# Editing an antibody Fv against a gamma-butyrobetaine hydroxylase-like domain

The target is a gamma-butyrobetaine hydroxylase-like N-terminal domain-containing protein from an Acidobacteriota bacterium.

Target (residues written without a prefix): MPRPTGGQGTTPTKIKKISPGELMILWADGHETHHLAPVLRGMCPCASCKDEMTGMRMILPIHIPDNLEFRKIEIVGQYALQFEWSDGHRTGIYSFEYLRELCACRECKHQD

Starting Fv (heavy chain H: and light chain L:, each numbered sequentially): VH: EVKLVESGGGLVQPGGSLRLSCATSGFTFSEYDMAWVRQPPGKALEWLAFIGDEDPIQTTDYSASVKGRFTISRDNSQSILYLQMNTLRAEDSATYYCARESNPDFYFDYWGQGTLVTVSA VL: QVLMTQTPLSLPVSLGDQASISCRSSQSLLSPNGKNGLEWYLQKPGQSPKLLIYKASNRASGVPDRFSGSGSGTDFTLKISRVEAEDLGVYYCFQNLQRPYTFGGGTKLEIK

Predicted starting complex, target first:
Amino acid sequence: MPRPTGGQGTTPTKIKKISPGELMILWADGHETHHLAPVLRGMCPCASCKDEMTGMRMILPIHIPDNLEFRKIEIVGQYALQFEWSDGHRTGIYSFEYLRELCACRECKHQD
Amino acid sequence: EVKLVESGGGLVQPGGSLRLSCATSGFTFSEYDMAWVRQPPGKALEWLAFIGDEDPIQTTDYSASVKGRFTISRDNSQSILYLQMNTLRAEDSATYYCARESNPDFYFDYWGQGTLVTVSA
Amino acid sequence: QVLMTQTPLSLPVSLGDQASISCRSSQSLLSPNGKNGLEWYLQKPGQSPKLLIYKASNRASGVPDRFSGSGSGTDFTLKISRVEAEDLGVYYCFQNLQRPYTFGGGTKLEIK
């Protein structure tokens, strides 16, 4: 049965730091997504990283060091995570909907 | 040696409350997800609740049968898992088990011996 | 909620027999990652449950190779190639794909 926006496919049940640079999210629909810190950092949605008017990215994942780590991870309300990265950047708010879109569909389909 | 020991069970009247404890040893408690599972006498096992470790985000979840009445919690400094059971009903009568979830596959790899809760007028 | 149906409810055997226990779920337990959220537990008389099989077919550490799990989606089987006295008890399947997580009703393996 399809789920509405903000449903089980975007509701986390477990959020685990697998290593300093890898985050796993288990979703209520049973899917498990893995997020590498350099990839997430390059997809930061904040205004310093992505121009809200044009959509242009100021930094790309290829320009982020492979050894970037999660320094701090905090929940924002009930809908998002905020990261502080080992490079000191911390202004991005990643909705669970955005996190599900980034890695779960494309990375799993592409890398399996 | 990994050990889990439940306590706090007993006889209680309907509408009453109990707090179960699960004392743990032999592993780094704060790194593991923990769960409560119950078994009414002569019946099947029933999953009740789960609580995650705190790093990076602690999550909890409950079965529909206990949500709003039971609260799972943990004290990482003392390595104790808790289940606060309020508004108890006759159907809550069961042996209550605590269990550790493995990493990374999250199956129940160690269980306590159980503590009996009887809800009777 | 996912209903888990085990058959048979009781399975009398002689020591040395092969035993086969079935578990059917009301919904597919195959995650988007291609793994089945299906486990088998044994509860011996007077004891707490112990894990035998996880993700449908993986034996837990220390579980003898006479135990094997198979199946995918909605139909799963636990086989014991040669039953020993220590195998007697109640077998439960468990799904941990969709909330609420649910156990089957149990299959009692007992002496004929």

Every structure and outcome here is a computed prediction, untested by experiment.

## 1. H:I57T in CDR-H2

How does H:I57T change predicted binding? It erodes it, so the starting design remains the parent.

H:I57 rests against a largely hydrophobic patch formed by target I15, I73, E74 and I75. The mutant cannot be placed on the target reliably, so its contacts are unknown. Threonine keeps the branched shape but is smaller and carries a hydroxyl, which probably suits this greasy surface poorly.

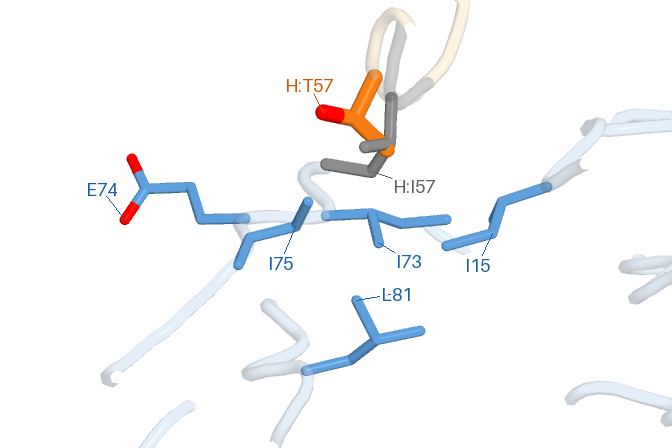
H:I57T beside target I15, I73, E74, I75 and L81, with the old side chain gray, the new one orange and target residues blue. In every panel, a dashed line is a polar contact in that particular model; only those that persist from model to model count as bonds in the text.

## 2. L:Y101D in CDR-L3

Is the L:Y101D mutant predicted to bind worse than the parent? No, they are comparable, and the parent stays.

Neither tyrosine nor aspartate makes lasting contact with the target. Elsewhere, H:I57 reaches L81, and the L:R99 backbone forms a hydrogen bond to Q8. However, L:R99 also approaches the similarly charged K14, and L:N33 loses its hydrogen bond to target H31. These shifts may cancel out.

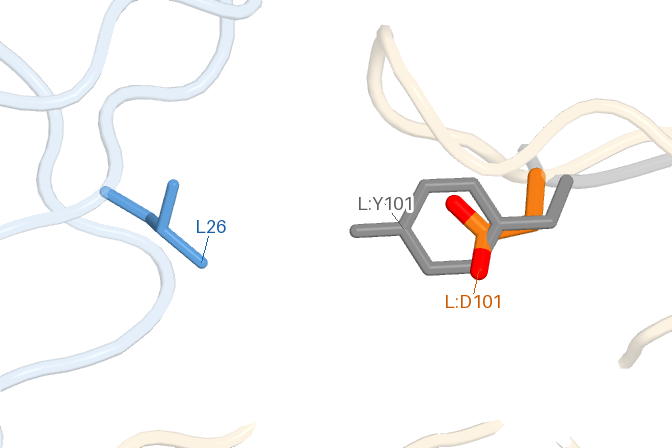
L:Y101D, shown with target L26.

## 3. L:G37L in CDR-L1

With L:G37L, would the antibody be expected to hold the target more firmly? Yes, more firmly, and this mutant becomes the parent.

Neither residue engages the target consistently, so direct contact does not explain the gain. What changes is the company around target T13: H:F50 now lies against it, and L:R99 forms a hydrogen bond to it. Replacing a flexible glycine with leucine may steady the neighboring loops, though that is only an inference.

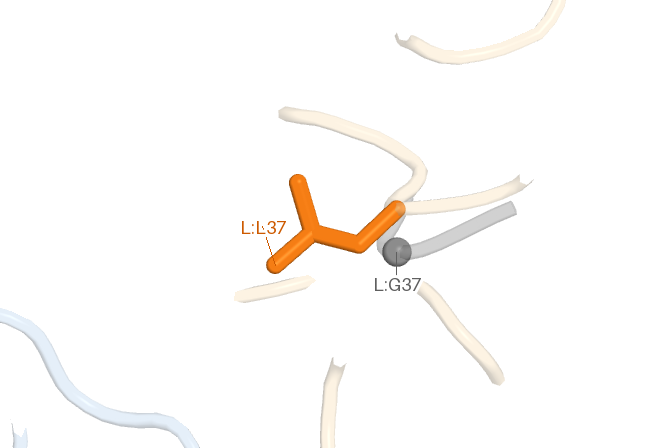
L:G37L, with no target residue near enough to be drawn.

## 4. H:I57V in CDR-H2

Better, worse or a tie: which prediction fits H:I57V? A tie, so isoleucine stays.

Valine holds on to I15 and I75 but no longer reaches I73 or E74. The H:F50 contact with K14 and a salt bridge from H:D55 to K17 also disappear. Valine and threonine are nearly the same size, so their different outcomes suggest that staying nonpolar matters more than covering the whole patch.

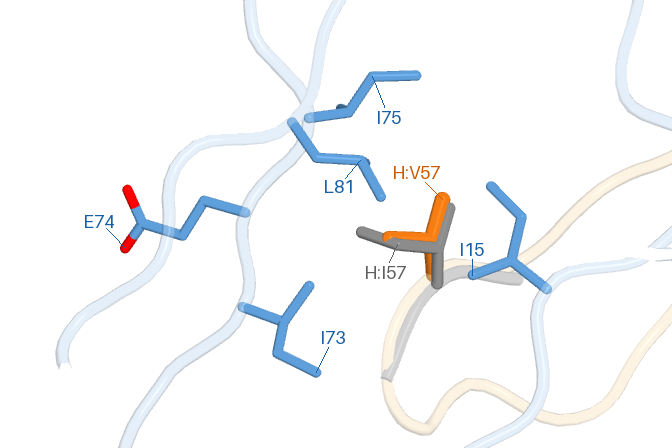
H:I57V beside target I15, I73, E74, I75 and L81.

## 5. H:D53E in CDR-H2

Relative to the parent, would H:D53E be expected to raise or lower binding? Raise it, most likely. The edit joins L:G37L in the new parent.

Both acids form a salt bridge with target K16. In the mutant, H:I57 also reaches L81, while H:D55 loses its bridge to K17. Glutamate's extra methylene may let it meet the lysine while the loop settles more comfortably onto the hydrophobic patch.

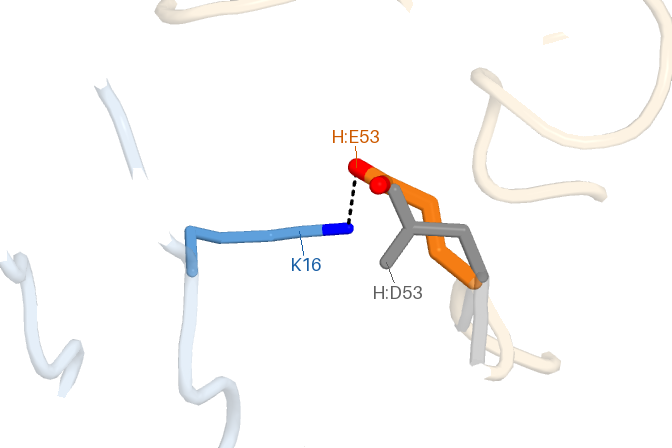
H:D53E beside target K16.

## 6. H:T59L in CDR-H2

What does H:T59L do to modelled binding? It leaves it about as is, and the edit is not kept.

H:T59 sits against T13 and forms a hydrogen bond to its backbone. Leucine cannot make that bond, but spreads across P12, T13, K14 and I15, while H:F50 loses touch with K14. The wider nonpolar contact seems to repay the losses and no more.

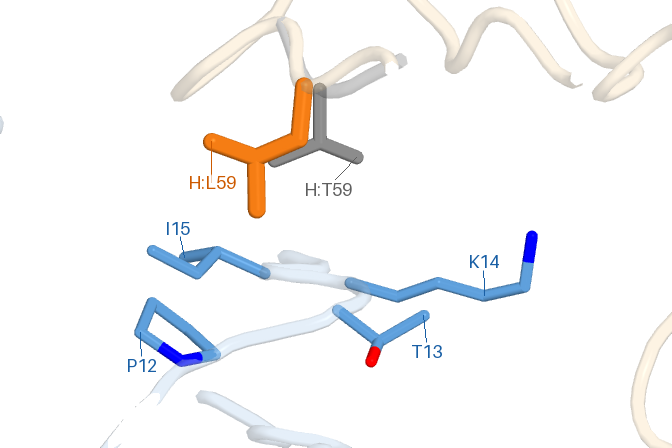
H:T59L beside target P12, T13, K14 and I15.

## 7. L:S31N in CDR-L1

Does the L:S31N mutant bind worse than the parent in the model? No, they are much alike, so serine remains.

Serine only grazes target G30, whereas the longer asparagine settles against it and forms a hydrogen bond to its backbone. Such a bond may gain little if it merely replaces one that both partners could make with water.

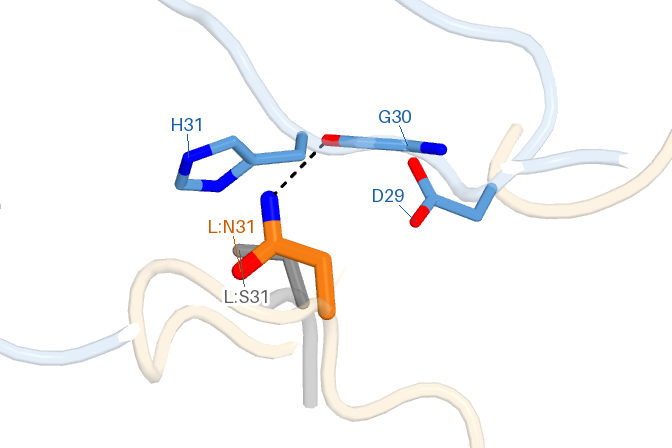
L:S31N beside target D29, G30 and H31.

## 8. H:I57F in CDR-H2

Would H:I57F give a firmer predicted hold on the target? No, a far weaker one, and the parent stands.

Phenylalanine retains I15, I75 and L81 but gives up I73 and E74. H:F50 and H:T59 no longer nestle against T13, and H:P56 leaves K17. The return of the H:D55 bridge to K17 does not compensate. The ring is hydrophobic, but its bulk probably unseats the surrounding loop.

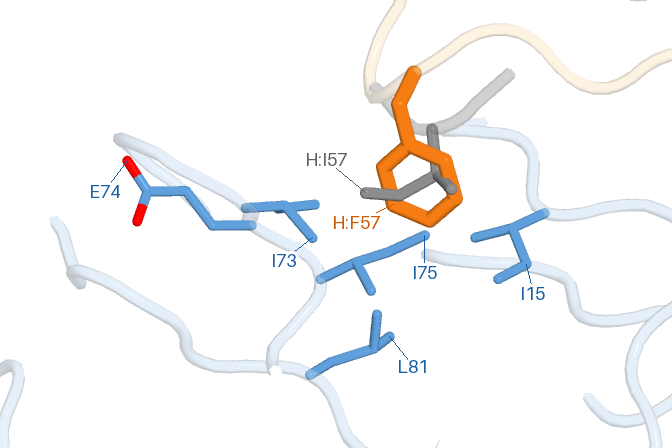
H:I57F beside target I15, I73, E74, I75 and L81.

## 9. L:K55L in CDR-L2

Does L:K55L come out better, worse or tied in predicted binding? Tied, and the parent is unchanged.

Neither side chain has a stable contact with the target. With the lysine gone, H:D105 lies near target E32, bringing two negative charges together, apparently at little net cost.

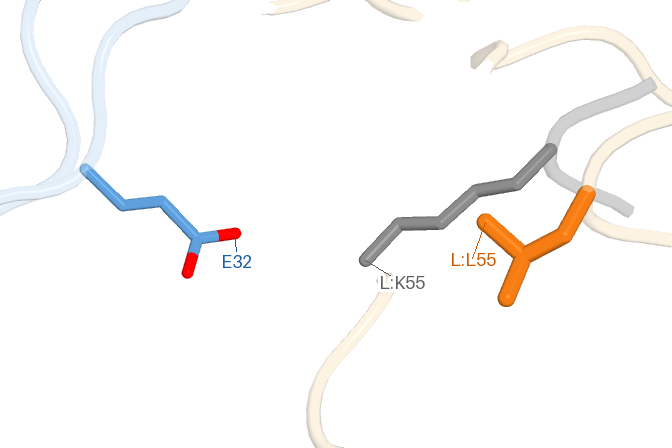
L:K55L, shown with target E32.

## 10. H:I57D in CDR-H2

Should we expect H:I57D to raise or lower binding? Lower it, and by a wide margin, so the edit is dropped.

Isoleucine covers I15, I73, E74, I75 and L81, whereas the aspartate mutant yields no dependable bound arrangement. A carboxylate here would have to shed water to face hydrophobic residues, with the acidic E74 nearby. Both are plausible penalties.

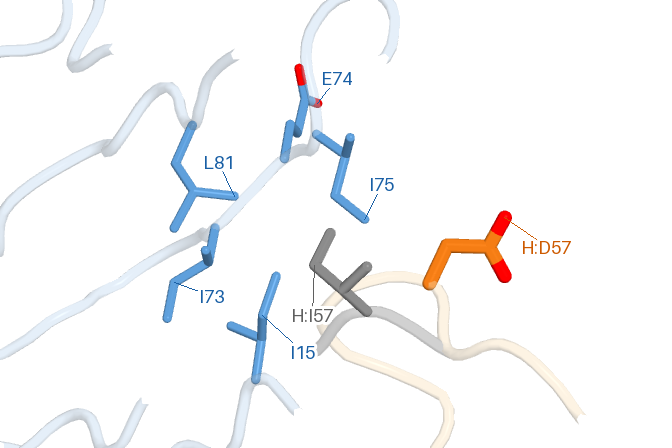
H:I57D beside target I15, I73, E74, I75 and L81.

## 11. H:E101R in CDR-H3

How does predicted binding respond to H:E101R? It falls steeply, and glutamate is retained.

H:E101 forms a salt bridge with K14, while arginine only brushes target L26. H:E53 now bridges to K14, and H:D33 and H:T59 press against that lysine. Meanwhile H:D33 loses its bridge to K16, and H:F50 loses both T13 and K14. Reversing one charge appears to disturb the whole network around the two lysines.

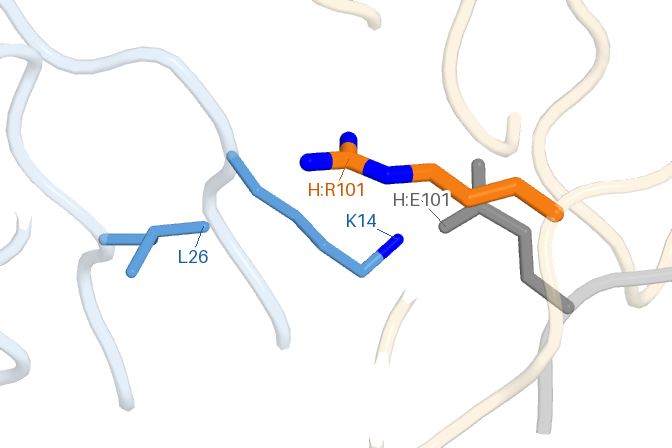
H:E101R, shown with target K14 and L26.

## 12. L:R99V in CDR-L3

Is L:R99V computed to bind worse than the parent? No, about the same, so the parent carries on.

Arginine lies against T13, which the shorter valine only just reaches. Losing both length and charge makes little difference, suggesting that this contact contributes little.

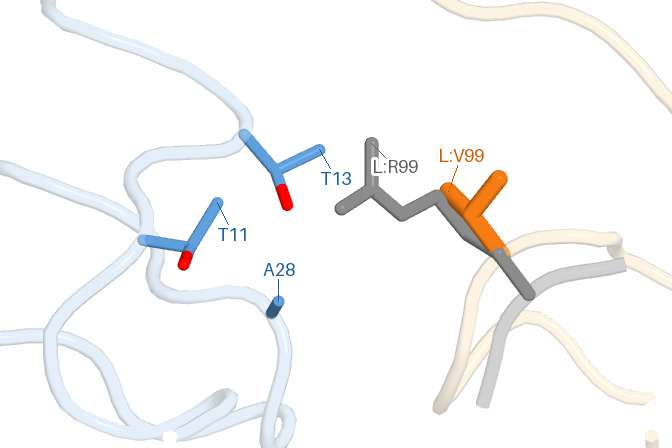
L:R99V, shown with target T11, T13 and A28.

## 13. H:F106N in CDR-H3

Would the antibody be expected to grip more firmly with H:F106N? No, much less firmly, and phenylalanine stays.

The ring lies across K14, K16 and M24. Asparagine offers only a hydrogen bond to K14, and H:F50 also loses T13. A lysine has a long hydrocarbon stem beneath its charge. The ring probably shelters those stems and the methionine in a way that a small amide cannot.

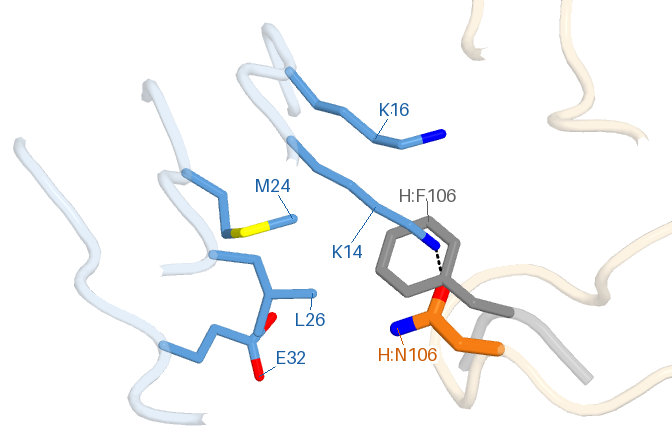
H:F106N, shown with target K14, K16, M24, L26 and E32.

## 14. H:I57N in CDR-H2

Is the prediction for H:I57N better, worse or a tie? Worse, by a long way, so the parent is kept.

Isoleucine's contacts with the hydrophobic patch give way to a complex too uncertain to read. Asparagine resembles aspartate without the charge, so repulsion from E74 is unlikely to be the whole story. Polarity itself seems unwelcome here.

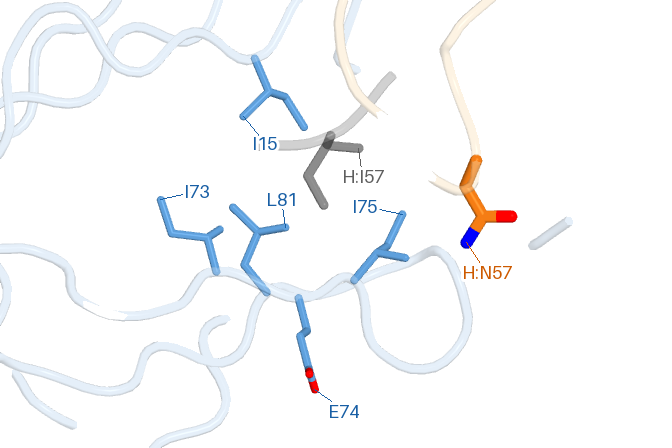
H:I57N laid onto the earlier design's pose, beside target I15, I73, E74, I75 and L81.

## 15. H:T59Y in CDR-H2

Is H:T59Y expected to raise or lower binding relative to the parent? Lower it, most likely, so threonine stays.

Like leucine, tyrosine trades the hydrogen bond to the T13 backbone for contact with P12 through I15. This time H:F50 loses T13, H:P56 loses K17 and H:I57 loses I73, although L:P32 gains G30. Since leucine is tolerated without that bond, the likelier trouble is a ring large enough to displace its neighbors.

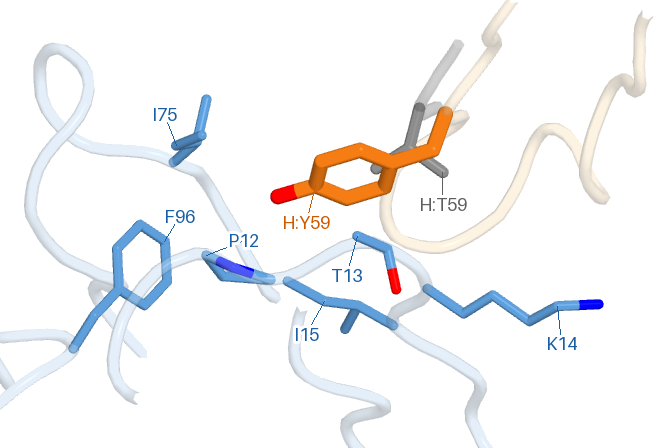
H:T59Y, shown with target P12, T13, K14, I15, I75 and F96.

## 16. H:D33Y in CDR-H1

What happens to modelled binding with H:D33Y? It weakens sharply, and the edit is not carried forward.

H:D33 forms salt bridges with both K14 and K16. With tyrosine, no trustworthy pose emerges. The edit removes a shared charge partner and adds bulk, and either could be responsible.

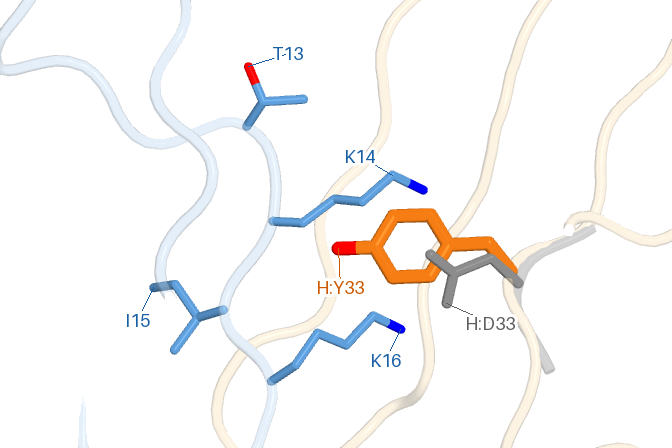
H:D33Y laid onto the earlier design's pose, beside target T13, K14, I15 and K16.

## 17. H:I57M in CDR-H2

Is H:I57M predicted to bind worse than the parent? Yes, far worse, so isoleucine holds its place.

Methionine keeps I15 and I75 and reaches P12, but loses I73, E74 and L81. H:P56 comes away from K16 and K17, and H:F50 from T13. Methionine is nonpolar and close to isoleucine in volume, but longer, more flexible and unbranched. Shape therefore seems to matter along with hydrophobicity.

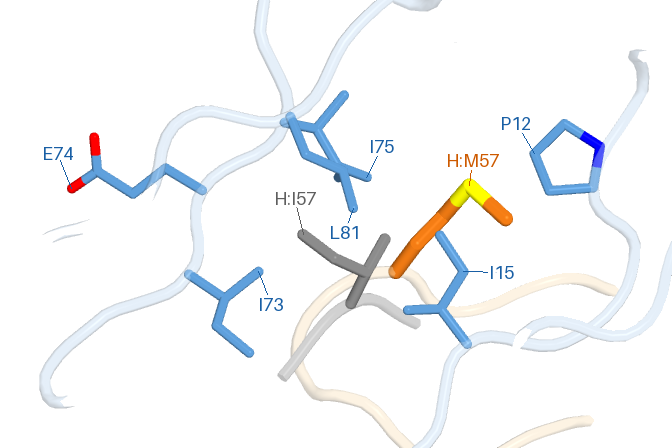
H:I57M beside target P12, I15, I73, E74, I75 and L81.

## The resulting design

The best design carries L:G37L and H:D53E. It is predicted to bind far better than the starting Fv, with moderate confidence in the modelled interface.

Final sequence: VH: EVKLVESGGGLVQPGGSLRLSCATSGFTFSEYDMAWVRQPPGKALEWLAFIGEEDPIQTTDYSASVKGRFTISRDNSQSILYLQMNTLRAEDSATYYCARESNPDFYFDYWGQGTLVTVSA VL: QVLMTQTPLSLPVSLGDQASISCRSSQSLLSPNGKNLLEWYLQKPGQSPKLLIYKASNRASGVPDRFSGSGSGTDFTLKISRVEAEDLGVYYCFQNLQRPYTFGGGTKLEIK

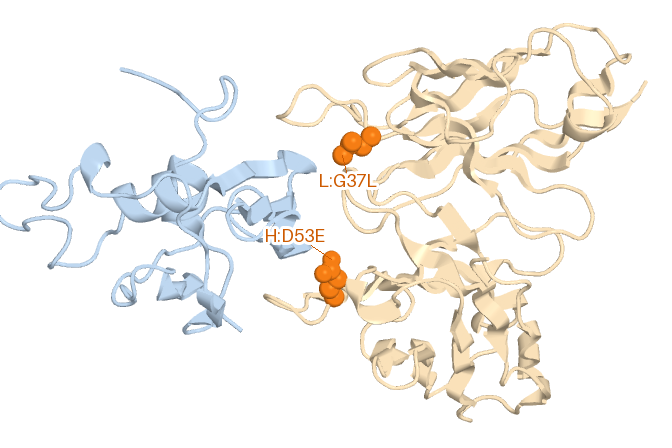
The whole final complex, with the target pale blue, the binder pale orange and the side chains that differ from the start as orange spheres.

## What does this target want from a binder?

The predictions favor acids facing target K14 and K16: aspartate at H:33, glutamate at H:101, and glutamate over aspartate at H:53. They also favor phenylalanine at H:106, covering those lysines and M24. Charge reversal at H:101, tyrosine at H:33 and a small polar residue at H:106 are all computed to be very costly.

For the patch around I15, I73, I75 and L81, the predictions favor a compact, nonpolar, beta-branched residue at H:57, either isoleucine or valine. Polar, charged, aromatic and long flexible replacements all fare worse. Nearby, H:59 accepts threonine or leucine, while tyrosine appears too bulky. H:F50 and H:P56 also line the interface, but their preferences are untested.

The light chain meets target T13 and the stretch from D29 to E32, and the edits at L:31, L:55, L:99 and L:101 make little predicted difference. Leucine is favored over glycine at L:37, probably for indirect reasons. Overall, the predictions favor keeping the heavy chain's charge pairs and close hydrophobic fit intact, and extra contacts alone do not assure a gain.